Client: Which surface of the target does the binder cover?

Consultant: A largely helical face, with adjoining loops, of an ImmA/IrrE family metallo-endopeptidase from Thomasclavelia ramosa. Every structure and binding change here is computed, not measured.

Client: The target sequence is: MEVDELLKMNFEDFCRFNNIIISFDDILPTKIKGMCVHNDEYYEIILNSKQAINIQKEALLHELVHVLKDHFSHDCKLTPEECDKEVDKIIDKFKFEIASCFDLSMF

The starting binder, a nanobody numbered sequentially rather than by an antibody scheme, is: QVQLQESGGGLVEAGGSLRLSCLGSGLASELYRMGWFRQAPGKEREFVASISLSSGATNYADSVKGRFTISRDNAKNTVYLQMSSLKPEDTAVYYCAGRIKGLRFVWGQGTQVTVSS

Predicted complex (target, then binder):
């Protein structure tokens, strides 16, 4: 299955394979829980370190799904609202599987 | 529907070089990232290198950076791993991996690389 194939590698290797960098920022506004910045070379997921750990993990999963669904591609036809709805749907369906496969002990 | 076939593995002396190839077939145009993982006996599979088939952007594990080079030939649906300055600790089965749009990966069957001292 799609999720099972995705989840057969550890999180560090998953990030390296996909050129994903995770960083933490302590000056972001409280309303910003996380964000993704990208260019032709890599994606950077920036988490608000002032948020509770569980909020940071949820923000990370949200941004990871955006990356995996190619929501930042110039070929993407979805609006930002449609992208967010798709992310919410995927997370609702696979929340336990996605979270359990990503060892976030690096927090 | 997408299939990956590795080739080029073998026995080589420490300090030597080897080039691995990974051929994508079937609906290979759906691949947009490809890369290499390796698994030594008794160890977990670990990342080696990856390349974007659209932009050419690469990434490498620290242990191979400067010694290995990943490259692509999109016309042949093939990705190469040029391995140089090989060490006994590079001994492993090398697996090609490909990412298809969405949440899907495809794996090759692996090719053995053995580096003798």
């Amino acid at each position: 299955m799609e999720v099972d194939e995705l989840l057969k590698m550890n999180f560090e290797d998953f990030c390296r394979f996909n050129n994903i960098i995770i960083s933490f920022d302590d000056i972001l506004p409280t309303k910003i829980k996380g964000m993704c910045v990208h260019n032709d070379e890599y994606y950077e997921i920036i988490l608000n370190s002032k948020q509770a750990i569980n909020i940071q993990k949820e923000a990370l999963l949200h941004e990871l799904v955006h990356v995996l669904k190619d929501h930042f591609s110039h070929d993407c036809k979805l609006t930002p609202e449609e992208c967010d709805k798709e992310v919410d749907k995927i997370i609702d369906k696979f929340k336990f599987e996605i979270a359990s496969c990503f060892d976030l002990s690096m927090f | 529907q997408v299939q990956l076939q590795e080739s080029g593995g073998g026995l080589v002396e420490a300090g030597g070089s080897l080039r691995l190839s990974c051929l994508g077939s079937g609906l290979a145009s759906e691949l947009y990232r490809m890369g290499w993982f390796r698994q030594a006996p008794g160890k977990e599979r670990e990342f080696v290198a990856s390349i974007s088939l659209s932009s050419g952007a690469t990434n490498y594990a620290d242990s191979v950076k400067g010694r290995f080079t990943i490259s692509r030939d999109n016309a042949k649906n093939t990705v190469y791993l040029q391995m140089s300055s090989l060490k006994p600790e590079d001994t492993a089965v090398y697996y090609c991996a490909g990412r298809i749009k969405g949440l899907r990966f495809v794996w090759g069957q692996g090719t053995q690389v053995t580096v003798s001292s």

Binder Arg33, in CDR1, packs against target Phe17 and Asn18 and hydrogen-bonds to the Phe17 backbone. Could p.Arg33Tyr tighten the hold?

Consultant: No, a looser hold is predicted, so the parent sequence stays. No reliable pose emerges, but a rigid ring may be unable to reproduce arginine's flexible reach to that backbone.

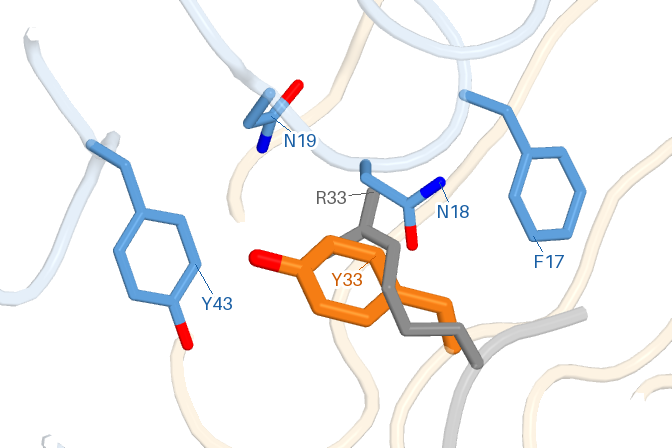
The p.Arg33Tyr substitution near target Phe17, Asn18 and Asn19, with the old side chain gray, the new orange and target residues blue. Dashes in these pictures mark polar contacts in a single prediction; the description keeps to bonds found in a majority of the models.

Client: CDR2's Asn59 hydrogen-bonds to target Asn19 and the Arg16 backbone. CDR3's Arg99 bonds to target Asn18 and the backbone of Leu68, which it also leans on. Would p.Asn59Tyr with p.Arg99Ile hurt the grip?

Consultant: Yes, predicted binding weakens sharply, and the placement is uncertain. Losing polar links at both sites is a plausible cause, though their shares can't be separated.

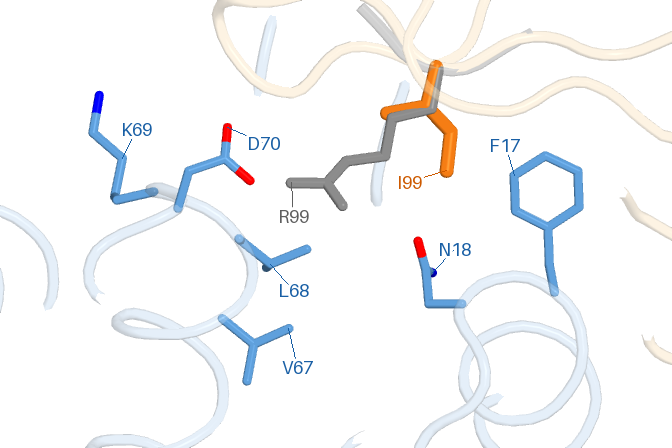
The p.Arg99Ile substitution, overlaid on the parent pose, near target Asn18 and Leu68.

Client: CDR3's Phe105 rests on target Leu6, Met9 and Phe17. How does p.Phe105Asn, with p.Arg99Gln at that same arginine, stack up against the parent sequence?

Consultant: Far behind in the predictions, without a dependable pose. Glutamine lacks arginine's length and charge, and asparagine probably suits a greasy patch poorly.

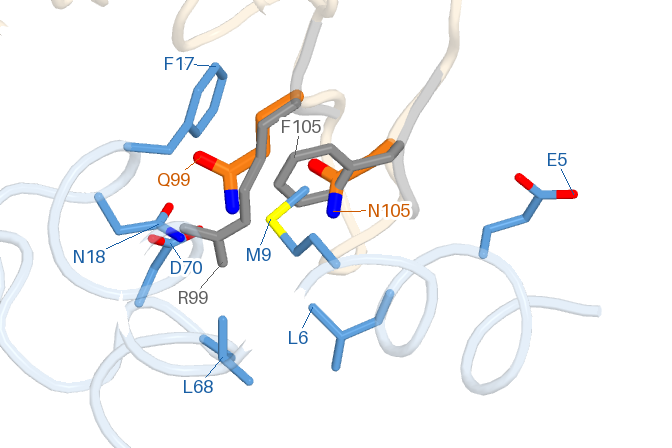
The p.Phe105Asn and p.Arg99Gln substitutions, overlaid on the parent pose, near target Met9, Phe17 and Leu68.

Client: CDR3's Lys101 only grazes target Asp70. Does p.Lys101Ser, with p.Phe105Tyr on that greasy patch, weaken or strengthen the association?

Consultant: Neither, as modelled, so neither is kept. Ser101 finds no stable partner, while Tyr105 packs against target Met9, Phe14 and Phe17 and hydrogen-bonds to Asn18. Binder Asp62 loses its salt bridge to target Arg16. Retaining an aromatic ring probably preserves the essential packing.

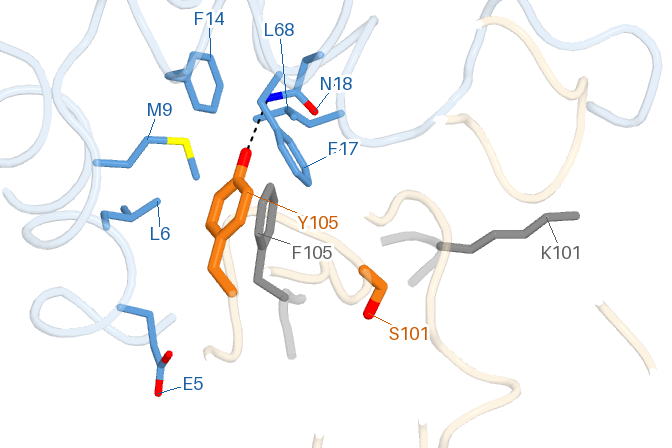
The p.Phe105Tyr and p.Lys101Ser substitutions near target Met9, Phe17 and Asn18.

Client: CDR3's Leu103 lies against target Leu68. Could p.Leu103Ile give a tighter hold?

Consultant: No, the expected hold stays similar, and leucine remains. Isoleucine meets the same target residue, apparently an even trade between similarly sized hydrophobic groups.

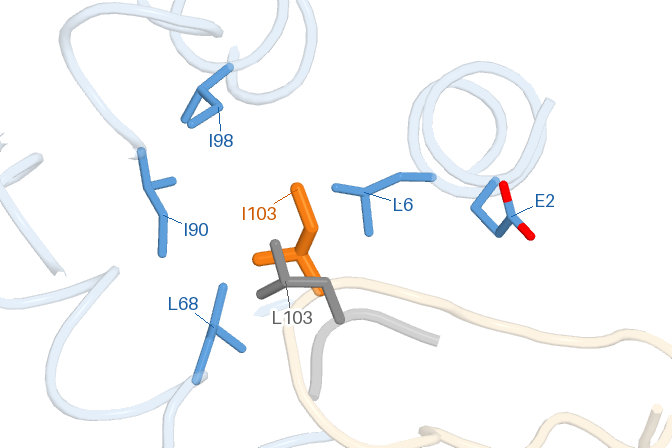
The p.Leu103Ile substitution near target Leu68 and Ile98.

Client: In CDR1, Tyr32 packs against target Asp70 and Gly35 brushes target Phe17. Would p.Tyr32Lys with p.Gly35Tyr hurt the grip?

Consultant: Yes, severely, by prediction. No trustworthy pose shows why, though a ring replacing glycine could crowd target Phe17.

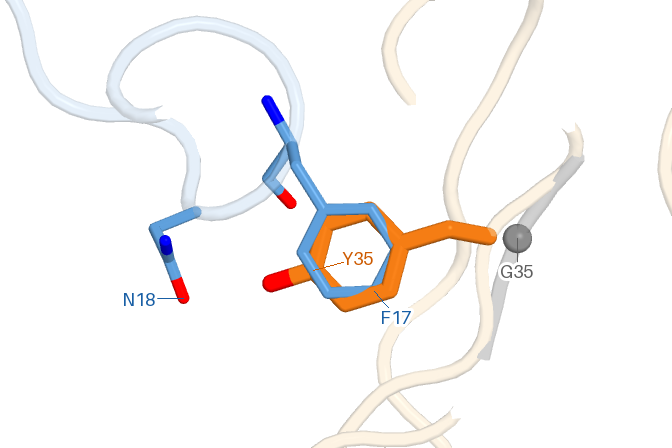
The p.Gly35Tyr substitution, overlaid on the parent pose, near target Phe17 and Asn18.

Client: How does p.Tyr32Lys compare when paired with p.Lys101Asn, changing both of those neighbors of target Asp70?

Consultant: It is predicted to come out ahead and becomes the parent sequence. Lys32 just skims target Asp70, Asn101 skims target Leu68 and Lys69, and binder Asp62 loses its salt bridge. These contacts don't explain the gain, but the result points to Tyr35 as the previous variant's problem.

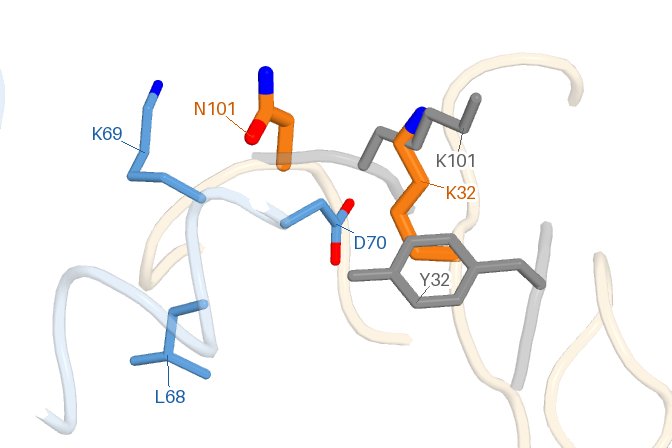
The p.Lys101Asn and p.Tyr32Lys substitutions near target Leu68, Lys69 and Asp70.

Client: Binder Gly35 sits beside target Phe17, and binder Asn59 bonds to target Arg16 and Asn19, also packing on the latter. Does p.Gly35Val with p.Asn59Met weaken or strengthen the association?

Consultant: It weakens it greatly in the model, leaving no convincing pose. Valine adds bulk where room may be scarce, and methionine cannot replace the amide's hydrogen bonds. Either could be responsible.

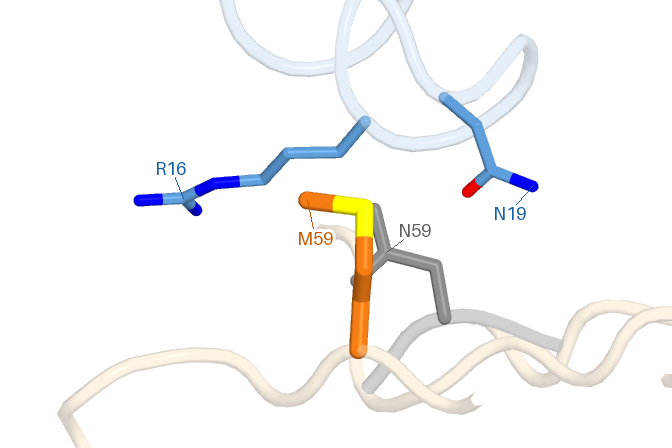
The p.Asn59Met substitution near target Arg16 and Asn19.

Client: CDR2's Thr58 lightly touches target Asn19, and CDR3's Gly102 makes a backbone-to-backbone hydrogen bond with target Leu68. Could p.Thr58Ser with p.Gly102Arg tighten the hold?

Consultant: No, the predicted hold is far looser. Neither new residue keeps a steady contact, and binder Leu103 loses the packing it had acquired on target Ile98. Arginine may be unwelcome near target Lys69, though serine could contribute too.

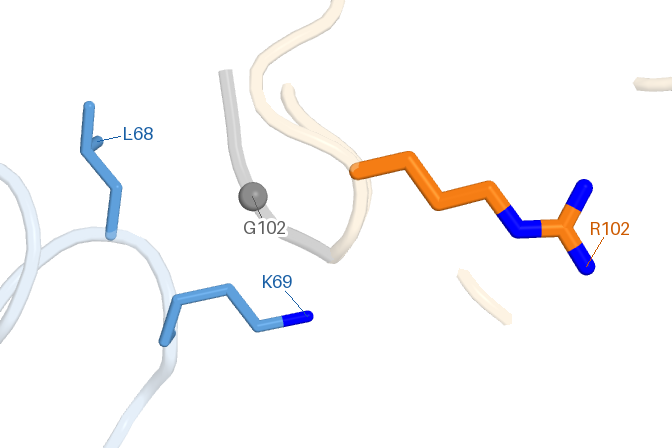
The p.Gly102Arg substitution near target Leu68 and Lys69.

Client: Would p.Gly102Leu alone, replacing that backbone-bonded glycine, hurt the grip?

Consultant: No, it should improve predicted binding, and it is carried forward. Leu102 packs against target Val65, Leu68 and Ile98, while binder Leu103 gains target Phe14 and Phe102. The added hydrophobic burial seems to outweigh losing both the backbone bond and a salt bridge between binder Arg99 and target Asp70.

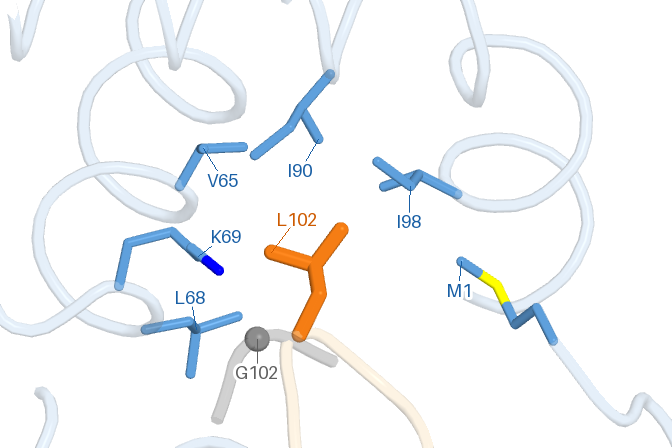
The p.Gly102Leu substitution near target Val65, Leu68 and Ile98.

Client: Neither Glu30 in CDR1 nor Ile100 in CDR3 touches the target consistently. How does p.Glu30Leu with p.Ile100Leu stack up?

Consultant: Ahead, as computed, so both join the parent sequence. Neither leucine makes a lasting contact, but binder Lys32 now forms a salt bridge with target Asp70. Binder Leu103 trades target Phe102 for Phe94 and Glu97, and binder Leu102 moves onto target Lys69 and Ile90. The benefit is probably indirect, perhaps through loop shape.

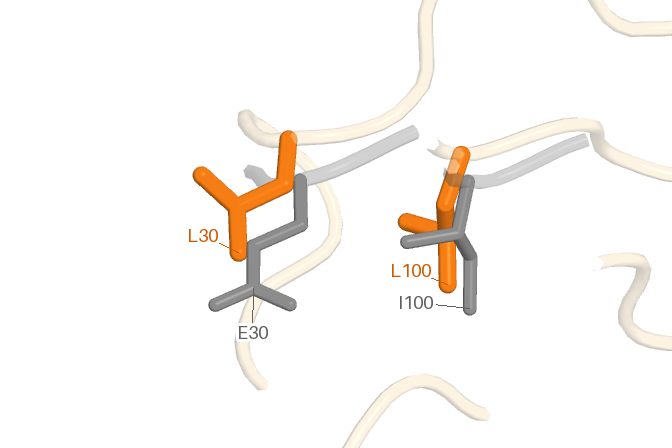
The p.Ile100Leu and p.Glu30Leu substitutions, with no target residue close enough to draw.

Client: Binder Lys32 pairs with target Asp70, and CDR2's Ser50 touches target Phe17 and hydrogen-bonds to its backbone. Does p.Lys32Tyr with p.Ser50Met weaken or strengthen the association?

Consultant: It is predicted to weaken it drastically, with no settled pose. Tyrosine gives up the charge, but earlier designs accommodated it, so suspicion falls more on methionine, which is bulkier than serine and lacks its hydroxyl.

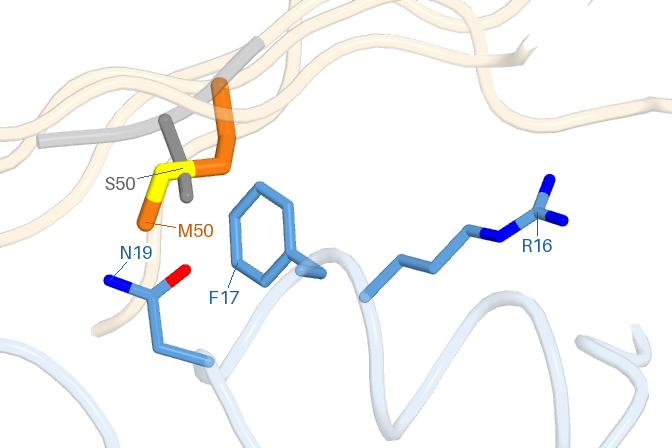
The p.Ser50Met substitution near target Arg16, Phe17 and Asn19.

Client: Binder Leu102 rests on target Lys69 and Ile90, and binder Leu103 on target Phe14, Phe94, Glu97 and Ile98. Could p.Leu102Gly with p.Leu103Phe give a tighter hold?

Consultant: No, a much looser one is expected. Gly102 regains its backbone bond, and Phe103 spreads over target Leu6, Phe14, Val65, Leu68, Ile98 and Phe102. That broad contact evidently doesn't compensate; losing Leu102's packing and pulling away from target Phe94 and Glu97 may both matter.

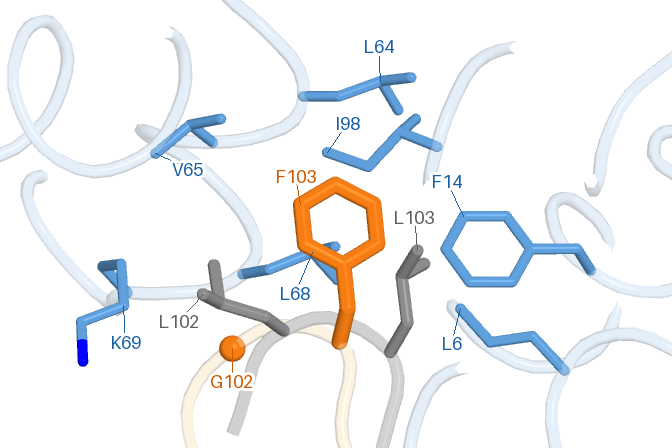
The p.Leu103Phe and p.Leu102Gly substitutions near target Phe14, Leu68 and Ile98.

Client: Would p.Leu103Phe hurt the grip if paired instead with p.Arg33Asp, at the arginine touching target Phe17 and Asn18?

Consultant: Yes, modelled binding falls steeply, and no pose is credible. Aspartate is short and cannot donate arginine's hydrogen bond, although the phenylalanine may share the blame.

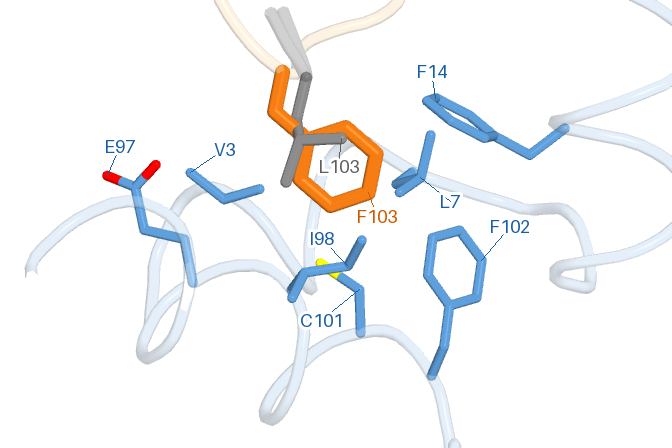
The p.Leu103Phe substitution, overlaid on the parent pose, near target Phe14, Glu97 and Ile98.

Client: Ala97, at the base of CDR3, now hardly reaches target Phe17. How does p.Ala97Tyr compare with the parent sequence?

Consultant: Far behind, by prediction. Tyr97 packs against target Met9 and Phe17, and some polar links appear elsewhere. However, binder Ala57, Thr58 and Leu103 lose contacts with target Glu41, Asn19 and Phe94, respectively. The ring may act as a wedge, unsettling the wider interface.

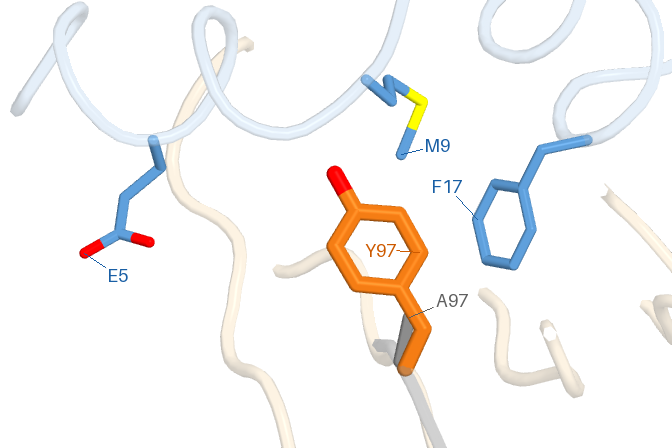
The p.Ala97Tyr substitution near target Glu5, Met9 and Phe17.

Client: Binder Leu103 lies among target Phe14, Phe94, Glu97 and Ile98, while binder Phe105 covers target Leu7, Met9, Phe14 and Phe17. Does p.Leu103Pro with p.Phe105Leu weaken or strengthen the association?

Consultant: It weakens it substantially in the predictions, and the binder shifts. Pro103 reaches only target Leu68, Leu105 only target Phe17, and binder Thr58 and Asn59 lose their bonds to target Asn19. The smaller side chains probably underfill this surface, and proline may distort the loop.

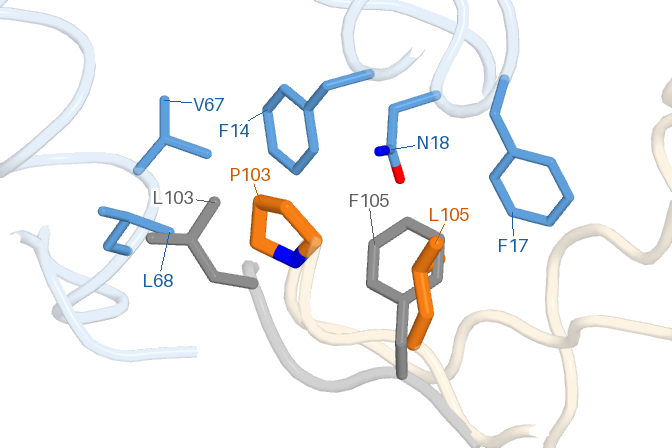
The p.Leu103Pro and p.Phe105Leu substitutions, with the old binder overlaid on the new pose, near target Phe14, Phe17 and Leu68.

Client: Which design is best overall?

Consultant: The one carrying p.Glu30Leu, p.Tyr32Lys, p.Ile100Leu, p.Lys101Asn and p.Gly102Leu. Its predicted binding is far better than the starting design's, with a confidently modelled interface.

Its sequence is: QVQLQESGGGLVEAGGSLRLSCLGSGLASLLKRMGWFRQAPGKEREFVASISLSSGATNYADSVKGRFTISRDNAKNTVYLQMSSLKPEDTAVYYCAGRLNLLRFVWGQGTQVTVSS

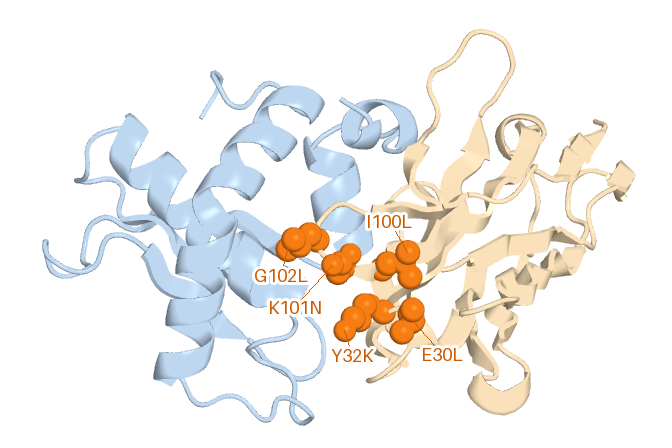
The final complex, with the target pale blue, the binder pale orange and side chains that differ from the start as orange spheres.

Client: So what does this target want from a binder?

Consultant: The predictions favor enclosing target Phe17 and nearby Met9 with aromatic side chains, supplied by binder Phe37, Phe47, Phe105 and Trp107; tyrosine also appears acceptable at 105. They favor leucine-sized hydrophobic groups at binder 102 and 103, reaching target Ile90, Phe94 and Ile98. Binder Arg33, Ser50, Asn59 and Arg99 provide hydrogen bonds along target Arg16 to Asn19, and binder Lys32 offers a positive charge to target Asp70.

They disfavor replacing those hydrogen-bonding residues, adding bulk beside target Phe17 at binder 35, 50 or 97, shrinking 105, or putting arginine at 102 or phenylalanine or proline at 103. Of these warnings, only those for positions 33 and 97 rest on single substitutions; the others are inferred from pairs.